# Minibinder design against a DUF1811 family protein

Target, a DUF1811 family protein: MERRFSEMTPYELTQKIGEFTDKARKAEQMGMINELAVYERKIDMAKAYLMDPESFRPGQIYYVDDRAFKIDHMKGTFAWGTFENSEERHAYPISLLKKEKQ

Starting binder: SEVFERIFKQIARELVAIEDAFKSADLFERAYEAYDDVIVAILKARKANGLGDDDEVTIEVSPKGDSVTYTATFANGKTVEYTLDEDGEITQ

The predicted pose of the binder on its target:
Amino acid sequence: MERRFSEMTPYELTQKIGEFTDKARKAEQMGMINELAVYERKIDMAKAYLMDPESFRPGQIYYVDDRAFKIDHMKGTFAWGTFENSEERHAYPISLLKKEKQ
Amino acid sequence: SEVFERIFKQIARELVAIEDAFKSADLFERAYEAYDDVIVAILKARKANGLGDDDEVTIEVSPKGDSVTYTATFANGKTVEYTLDEDGEITQ
């Protein structure tokens, strides 16, 4: 990647997400599981830059893969926190945080 | 693959454990984004050393200024290093 996601306009980010989505689809069709995972994570990272980090509040509960996750603090596009019943710290791009279980 | 995901989880834990060593959120995010390219390189280097999927790899992450160094130690004790430089390039 020539430019950082943080330096892209929303239009450029949307174009990149489209490109990664096409590559992920091709990787899946070819059975290239590692490349699929790579492009899926690039999509997650890019989507976080299209979101507003200030809409996420420290101390509130969100959901990562349907598991309750309490935000401790925000840094850039990442939420830092802990899952319910655990003291292990994690950091996720905010694109992976949902306001409700799915 | 299971091997790829195991290494990814190891790197993610390392990055989280050393949060305070990153001078900026931007550097952390670039290191997090770059891990996939680093894993591909590590797996190729492991194969080049005659090791396979059952051979363990230990990865350490060290941010320094505007750069991040990933150090992989293979089951035979050999190490490789990859550096994410300030321009976003992965070099050895």

All structures and binding effects described here came from computation rather than experiment.

## 1. Position 29

Changing the binder's E to Y at position 29 gave a variant that ranked far worse than the starting design, the initial reference. The glutamate had hydrogen-bonded to the target's Y49 and to the side chain and backbone of T77, while resting against F78. With tyrosine, the binder docked differently, and the ring lay among target R41, D44, M45, F78, P93 and L96. The original polar site probably could not accommodate it.

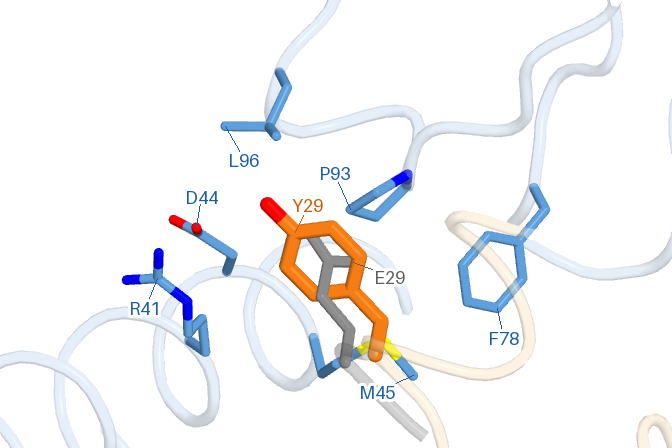
E to Y at position 29 near target R41, M45 and F78, with the old binder overlaid on the new pose, the old side chain gray, the new one orange and target residues blue. Only one of the repeated predictions is pictured each time, with dashes for its possible hydrogen bonds; only those that persist from model to model count as bonds in the text.

## 2. Position 28

The substitution of F to Y at position 28, in the binder's second helix, ranked worse. Both rings packed against target F78 and W80, and tyrosine also reached A91. Its hydroxyl found no partner, which may have been costly on this nonpolar patch. Hydrogen bonds from binder S1 and E86 to the target also disappeared.

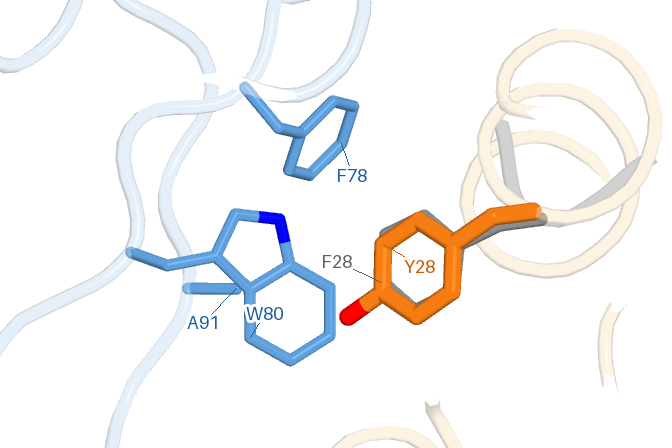
F to Y at position 28, beside target F78, W80 and A91.

## 3. Positions 4, 29 and 30

A variant combining F to R at position 4, E to Q at position 29 and R to E at position 30 ranked far worse. No reliable binding arrangement emerged. In the reference, binder F4 had touched target N34 and V38, binder E29 had bonded to target Y49 and T77, and binder R30 had sat against the similarly charged target R4. Any benefit from reversing that charge could not be separated from the other substitutions.

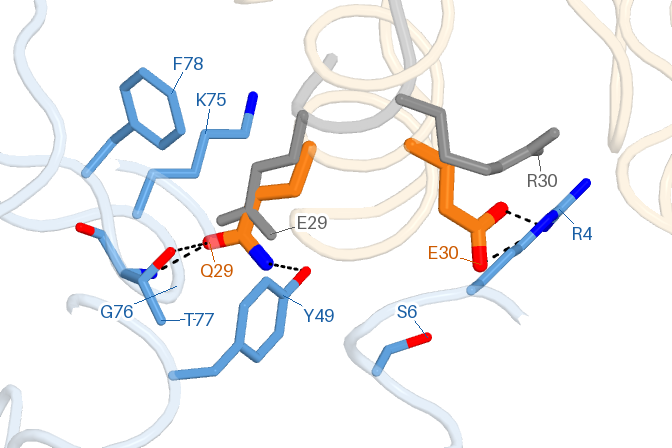
E to Q at position 29 and R to E at position 30, with target R4, Y49, T77 and F78.

## 4. Position 19

With E to A at position 19, in the first helix, the binder ranked far worse. Glutamate had formed salt bridges with target K75 and R89 and a hydrogen bond with H73. Alanine kept the contact with target W80 and made a backbone hydrogen bond to K75, but a methyl group has no charge to offer this basic cluster, the likely reason for the drop.

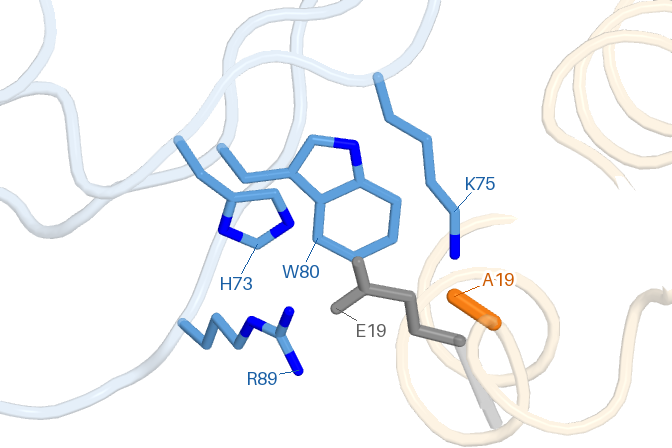
E to A at position 19, among target H73, K75, W80 and R89.

## 5. Position 34

Substituting A to K at position 34, in the second helix, produced a variant that ranked better and became the reference. Alanine had made no consistent contact, whereas lysine just grazed target E2, and binder D87 now rested on target M1. Attraction between opposite charges may have helped draw in the target's N-terminus, though the direct contact was faint.

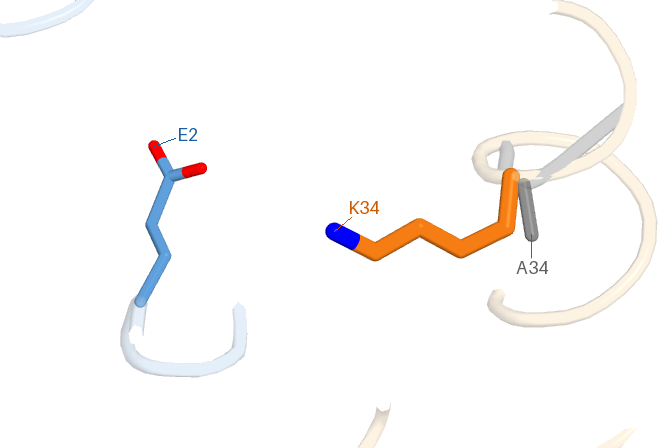
A to K at position 34, with target E2.

## 6. Position 36

D to W at position 36, also in the second helix, ranked worse. Aspartate had touched target V38 and formed a salt bridge with R41. Tryptophan covered target A37, V38 and R41, but the broader packing apparently did not make up for the lost charge pair.

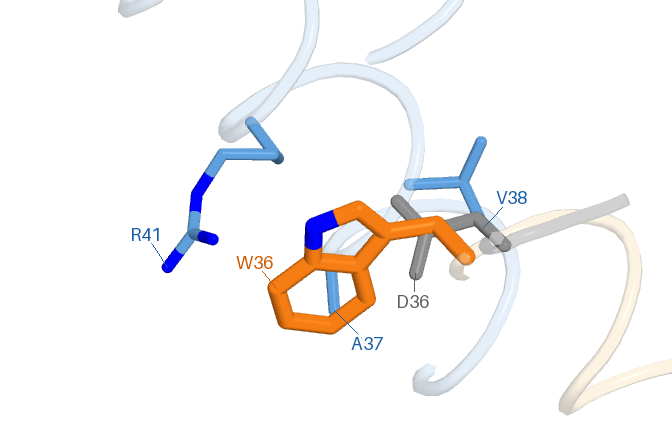
D to W at position 36, beside target A37, V38 and R41.

## 7. Position 29

The variant with E to R at position 29 ranked far worse. It could not be placed on the target with confidence. Arginine is longer, positively charged and a hydrogen-bond donor, so it was probably a poor stand-in for a carboxylate that had accepted bonds from target Y49 and T77.

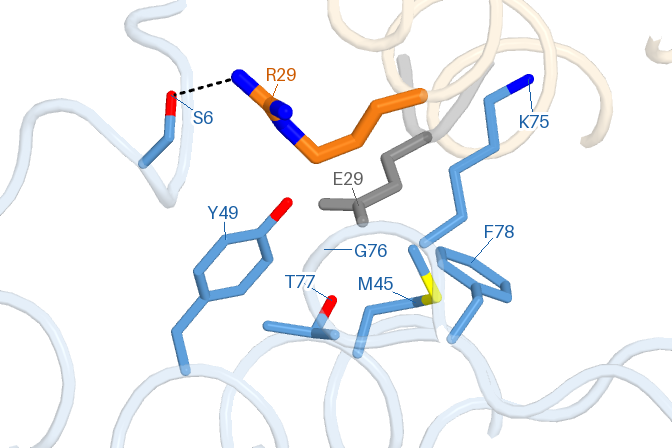
E to R at position 29, with target Y49, K75, T77 and F78.

## 8. Position 29

After a substitution of E to S at position 29, the binder ranked far worse. Serine still hydrogen-bonded to target Y49 but lost glutamate's contacts with T77 and F78, and the salt bridge from binder E33 to target K42 broke. A short, neutral side chain seemed unable to span the site.

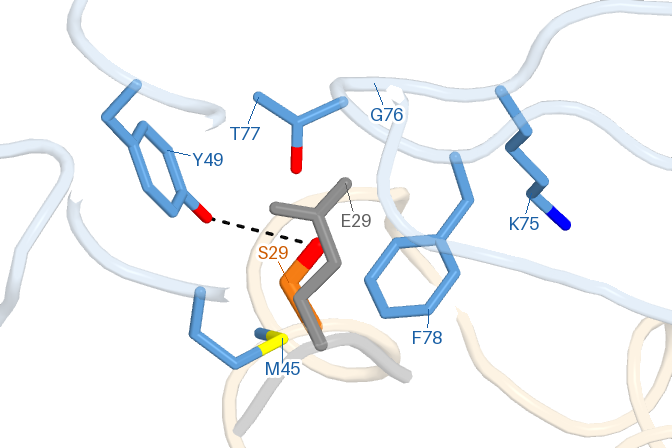
E to S at position 29, near target Y49, T77 and F78.

## 9. Position 8

F to K at position 8, in the first helix, ranked better, and this variant became the reference. The lysine's own contacts did not explain the gain: phenylalanine had packed against target R41, and lysine put a positive charge near it. Binder E5 also lost its salt bridge to that arginine. However, binder Y32 now packed against and hydrogen-bonded to target R41, so the benefit may have been indirect.

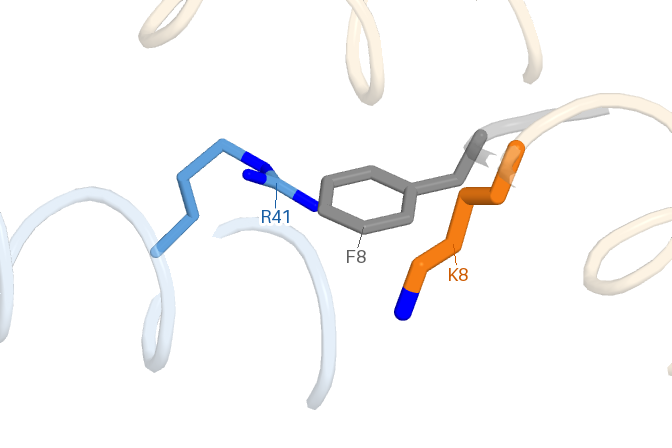
F to K at position 8, beside target R41.

## 10. Position 29

Changing E to L at position 29 left the variant ranked far worse. Its placement on the target was uncertain. Leucine is close to glutamate in size but cannot hydrogen-bond through its side chain to target Y49 or T77. Together with the earlier substitutions here, this suggested that the site needed both glutamate's reach and its carboxylate.

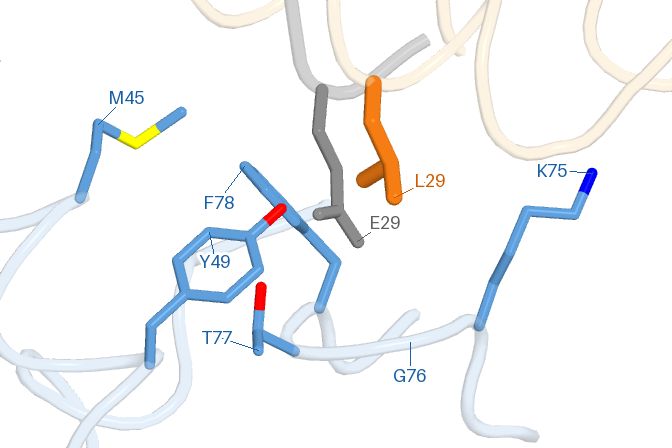
E to L at position 29, with target M45, Y49, T77 and F78.

## 11. Position 32

The binder carrying Y to M at position 32, in the second helix, ranked far worse. Tyrosine had lain against target R41, M45, F78 and P93 and hydrogen-bonded to R41. Methionine packed only against F78, with a backbone hydrogen bond to R41, and binder D36 lost its salt bridge to that arginine. A slim, flexible chain probably filled the site less well than a ring.

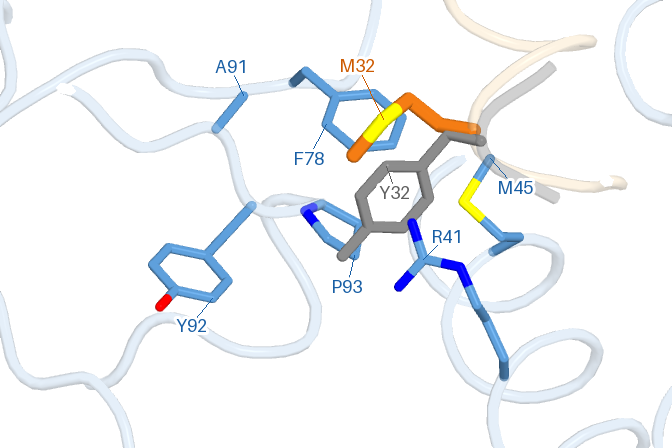
Y to M at position 32, among target R41, M45, F78 and P93.

## 12. Position 40

V to A at position 40, further along the second helix, ranked far worse. Valine had touched target N34, while alanine made no lasting contact, and hydrogen bonds from binder D26 to target S6 and from binder Y32 to target R41 were lost. The small direct contact hardly explained so large a drop; valine may also have supported the binder's own packing.

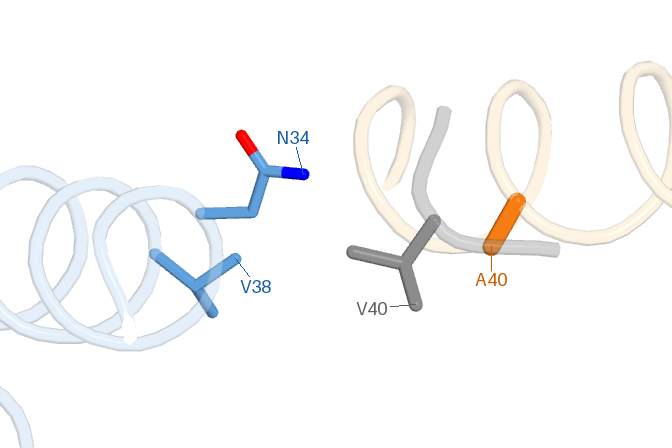
V to A at position 40, near target N34 and V38.

## 13. Position 32

With Y to W at position 32, the variant ranked better and took over as the reference. Tryptophan kept tyrosine's packing against target R41, M45, F78 and P93 and extended it to L96. A backbone hydrogen bond to R41 replaced the side-chain one. Methionine had made that backbone bond too, so the gain more likely came from the larger ring filling this mostly nonpolar site.

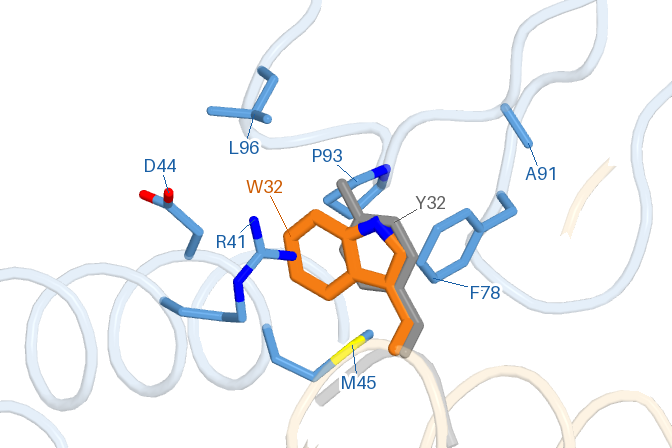
Y to W at position 32, among target R41, M45, F78, P93 and L96.

## 14. Position 16

The substitution of V to I at position 16, in the first helix, ranked far worse. Isoleucine retained valine's contacts with target W80, R89 and H90 and added A91. Elsewhere, binder W32 lost its backbone bond to target R41 and its contact with P93, and binder D87 lost its backbone pairing with target E2. The extra bulk may have shifted the binder, but the local contacts showed no clear defect.

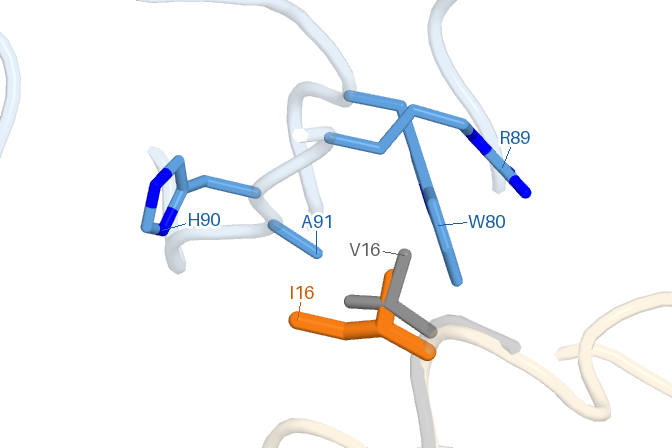
V to I at position 16, beside target W80, R89, H90 and A91.

## 15. Position 36

Tested on the current reference, D to W at position 36 again ranked worse. As before, tryptophan spread over target A37, V38 and R41 and gave up aspartate's salt bridge to R41. The repeat in a different background strengthened the case for a negative charge here.

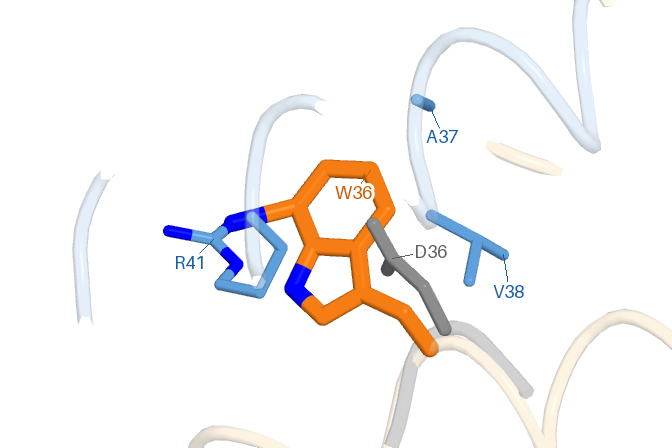
D to W at position 36, with target A37, V38 and R41.

## 16. Positions 16, 35 and 88

Together, V to I at position 16, Y to S at position 35 and G to N at position 88 ranked better, and all were carried into the new reference. Isoleucine touched the same target residues as valine: W80, R89 and H90. Serine, in the second helix, kept a hydrogen bond to target R41 without tyrosine's packing. In the binder's fourth strand, glycine had only brushed target E2, whereas asparagine packed against E2 and R4 and hydrogen-bonded to the backbone of R3.

No single substitution could be credited. Since I16 had fared badly alone, its effect seemed to depend on, or be outweighed by, the accompanying changes.

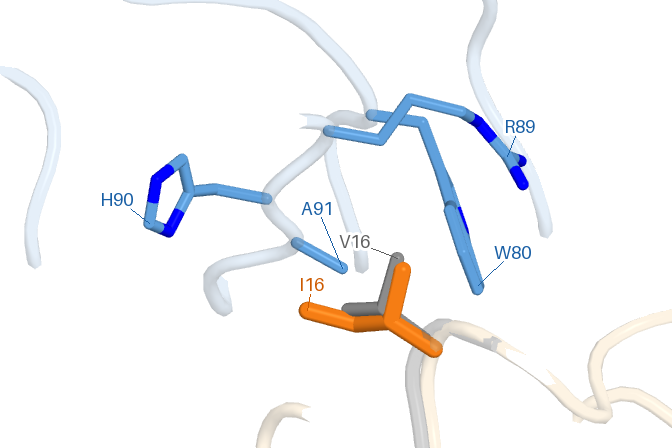
V to I at position 16, near target W80, R89, H90 and A91.

## 17. Positions 25, 32 and 88

The combination of A to P at position 25, W to Y at position 32 and N to D at position 88 ranked worse. Proline, in the second helix, lost alanine's contact with target K75. Tyrosine kept tryptophan's packing partners and added a side-chain hydrogen bond to target R41. Aspartate formed a salt bridge with target R4 but lost asparagine's contacts with E2 and R3. Binder E19 also let go of target H73 and R89. The result agreed with the earlier preference for W32, though any of the substitutions could have contributed.

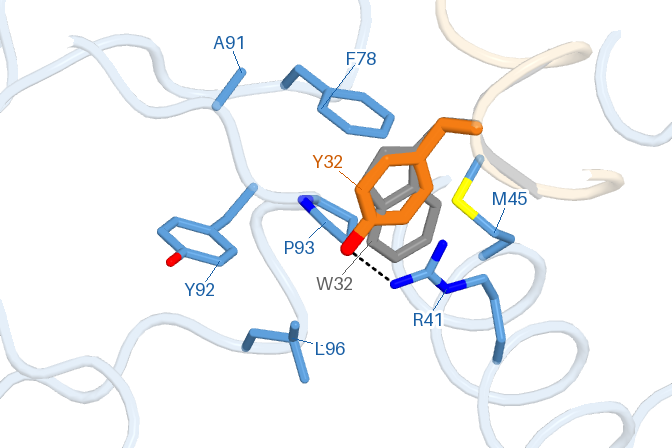
W to Y at position 32, among target R41, M45, F78 and P93.

## 18. Position 4

F to L at position 4, early in the first helix, ranked about the same, so the reference was kept. Phenylalanine had packed against target N34 and A37, while leucine only skimmed N34, and binder S1 lost its hydrogen bonds to that residue. This edge of the interface appeared to contribute little.

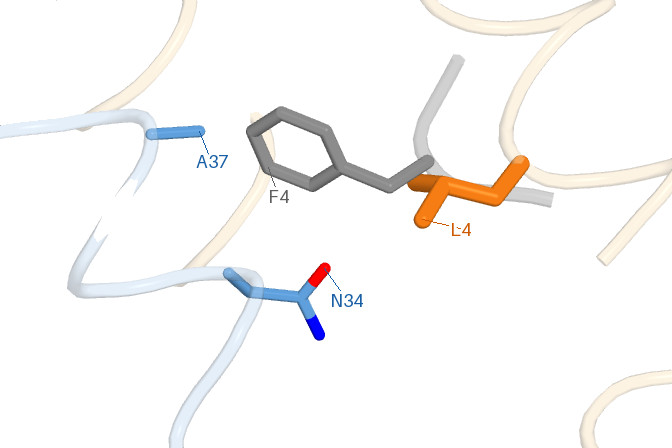
F to L at position 4, beside target N34 and A37.

## 19. Position 1

Changing S to M at position 1 left the ranking essentially unchanged, and the substitution was not kept. Serine's side-chain and backbone hydrogen bonds to target N34 gave way to methionine packing against target I33. The binder's N-terminus seemed to tolerate either kind of contact.

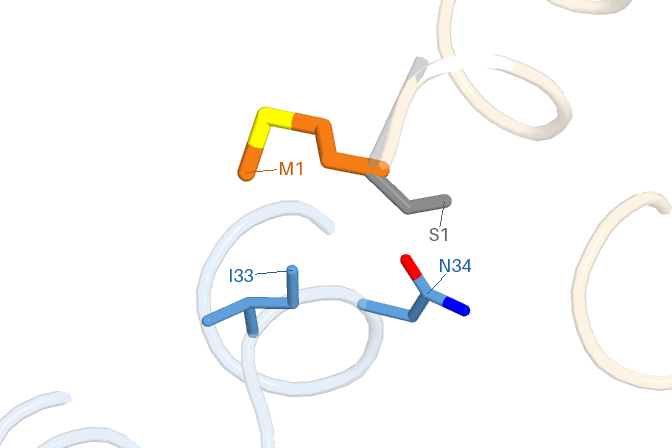
S to M at position 1, near target I33 and N34.

## The final design and what the target favored

The best design was variant 16, which ranked far better than the starting binder and had a confidently predicted interface. It carried the new residues K8, I16, W32, K34, S35 and N88.

Final binder: SEVFERIKKQIARELIAIEDAFKSADLFERAWEKSDDVIVAILKARKANGLGDDDEVTIEVSPKGDSVTYTATFANGKTVEYTLDEDNEITQ

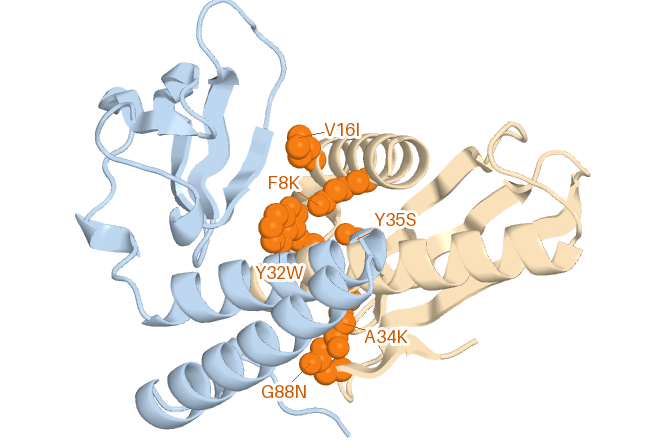
The final complex, with the target in pale blue, the binder in pale orange and side chains that differ from the start as orange spheres.

The predictions favored an aromatic center held by acidic anchors, mostly on the binder's second helix. Binder position 32 did best with tryptophan against target R41, M45, F78 and P93, and position 28 with phenylalanine against target F78 and W80. Among the anchors, binder E29 bonded to target Y49 and T77 and tolerated none of the replacements tried. Binder E19 met the cluster of target H73, K75 and R89, and binder D36 paired with target R41.

Around this core, the predictions favored lysine at binder position 34, which formed a salt bridge with target E2 in the final model. They also favored lysine at position 8 and valine over alanine at position 40, for less clear reasons. Binder I16, S35 and N88 were supported only as a set, while positions 1 and 4 accepted the changes tried.

The changes predicted to weaken binding, and so best avoided, included removing an acidic anchor, even for more packing, adding a hydroxyl to the ring at position 28, replacing the ring at position 32 with a flexible chain, and introducing isoleucine at position 16 on its own.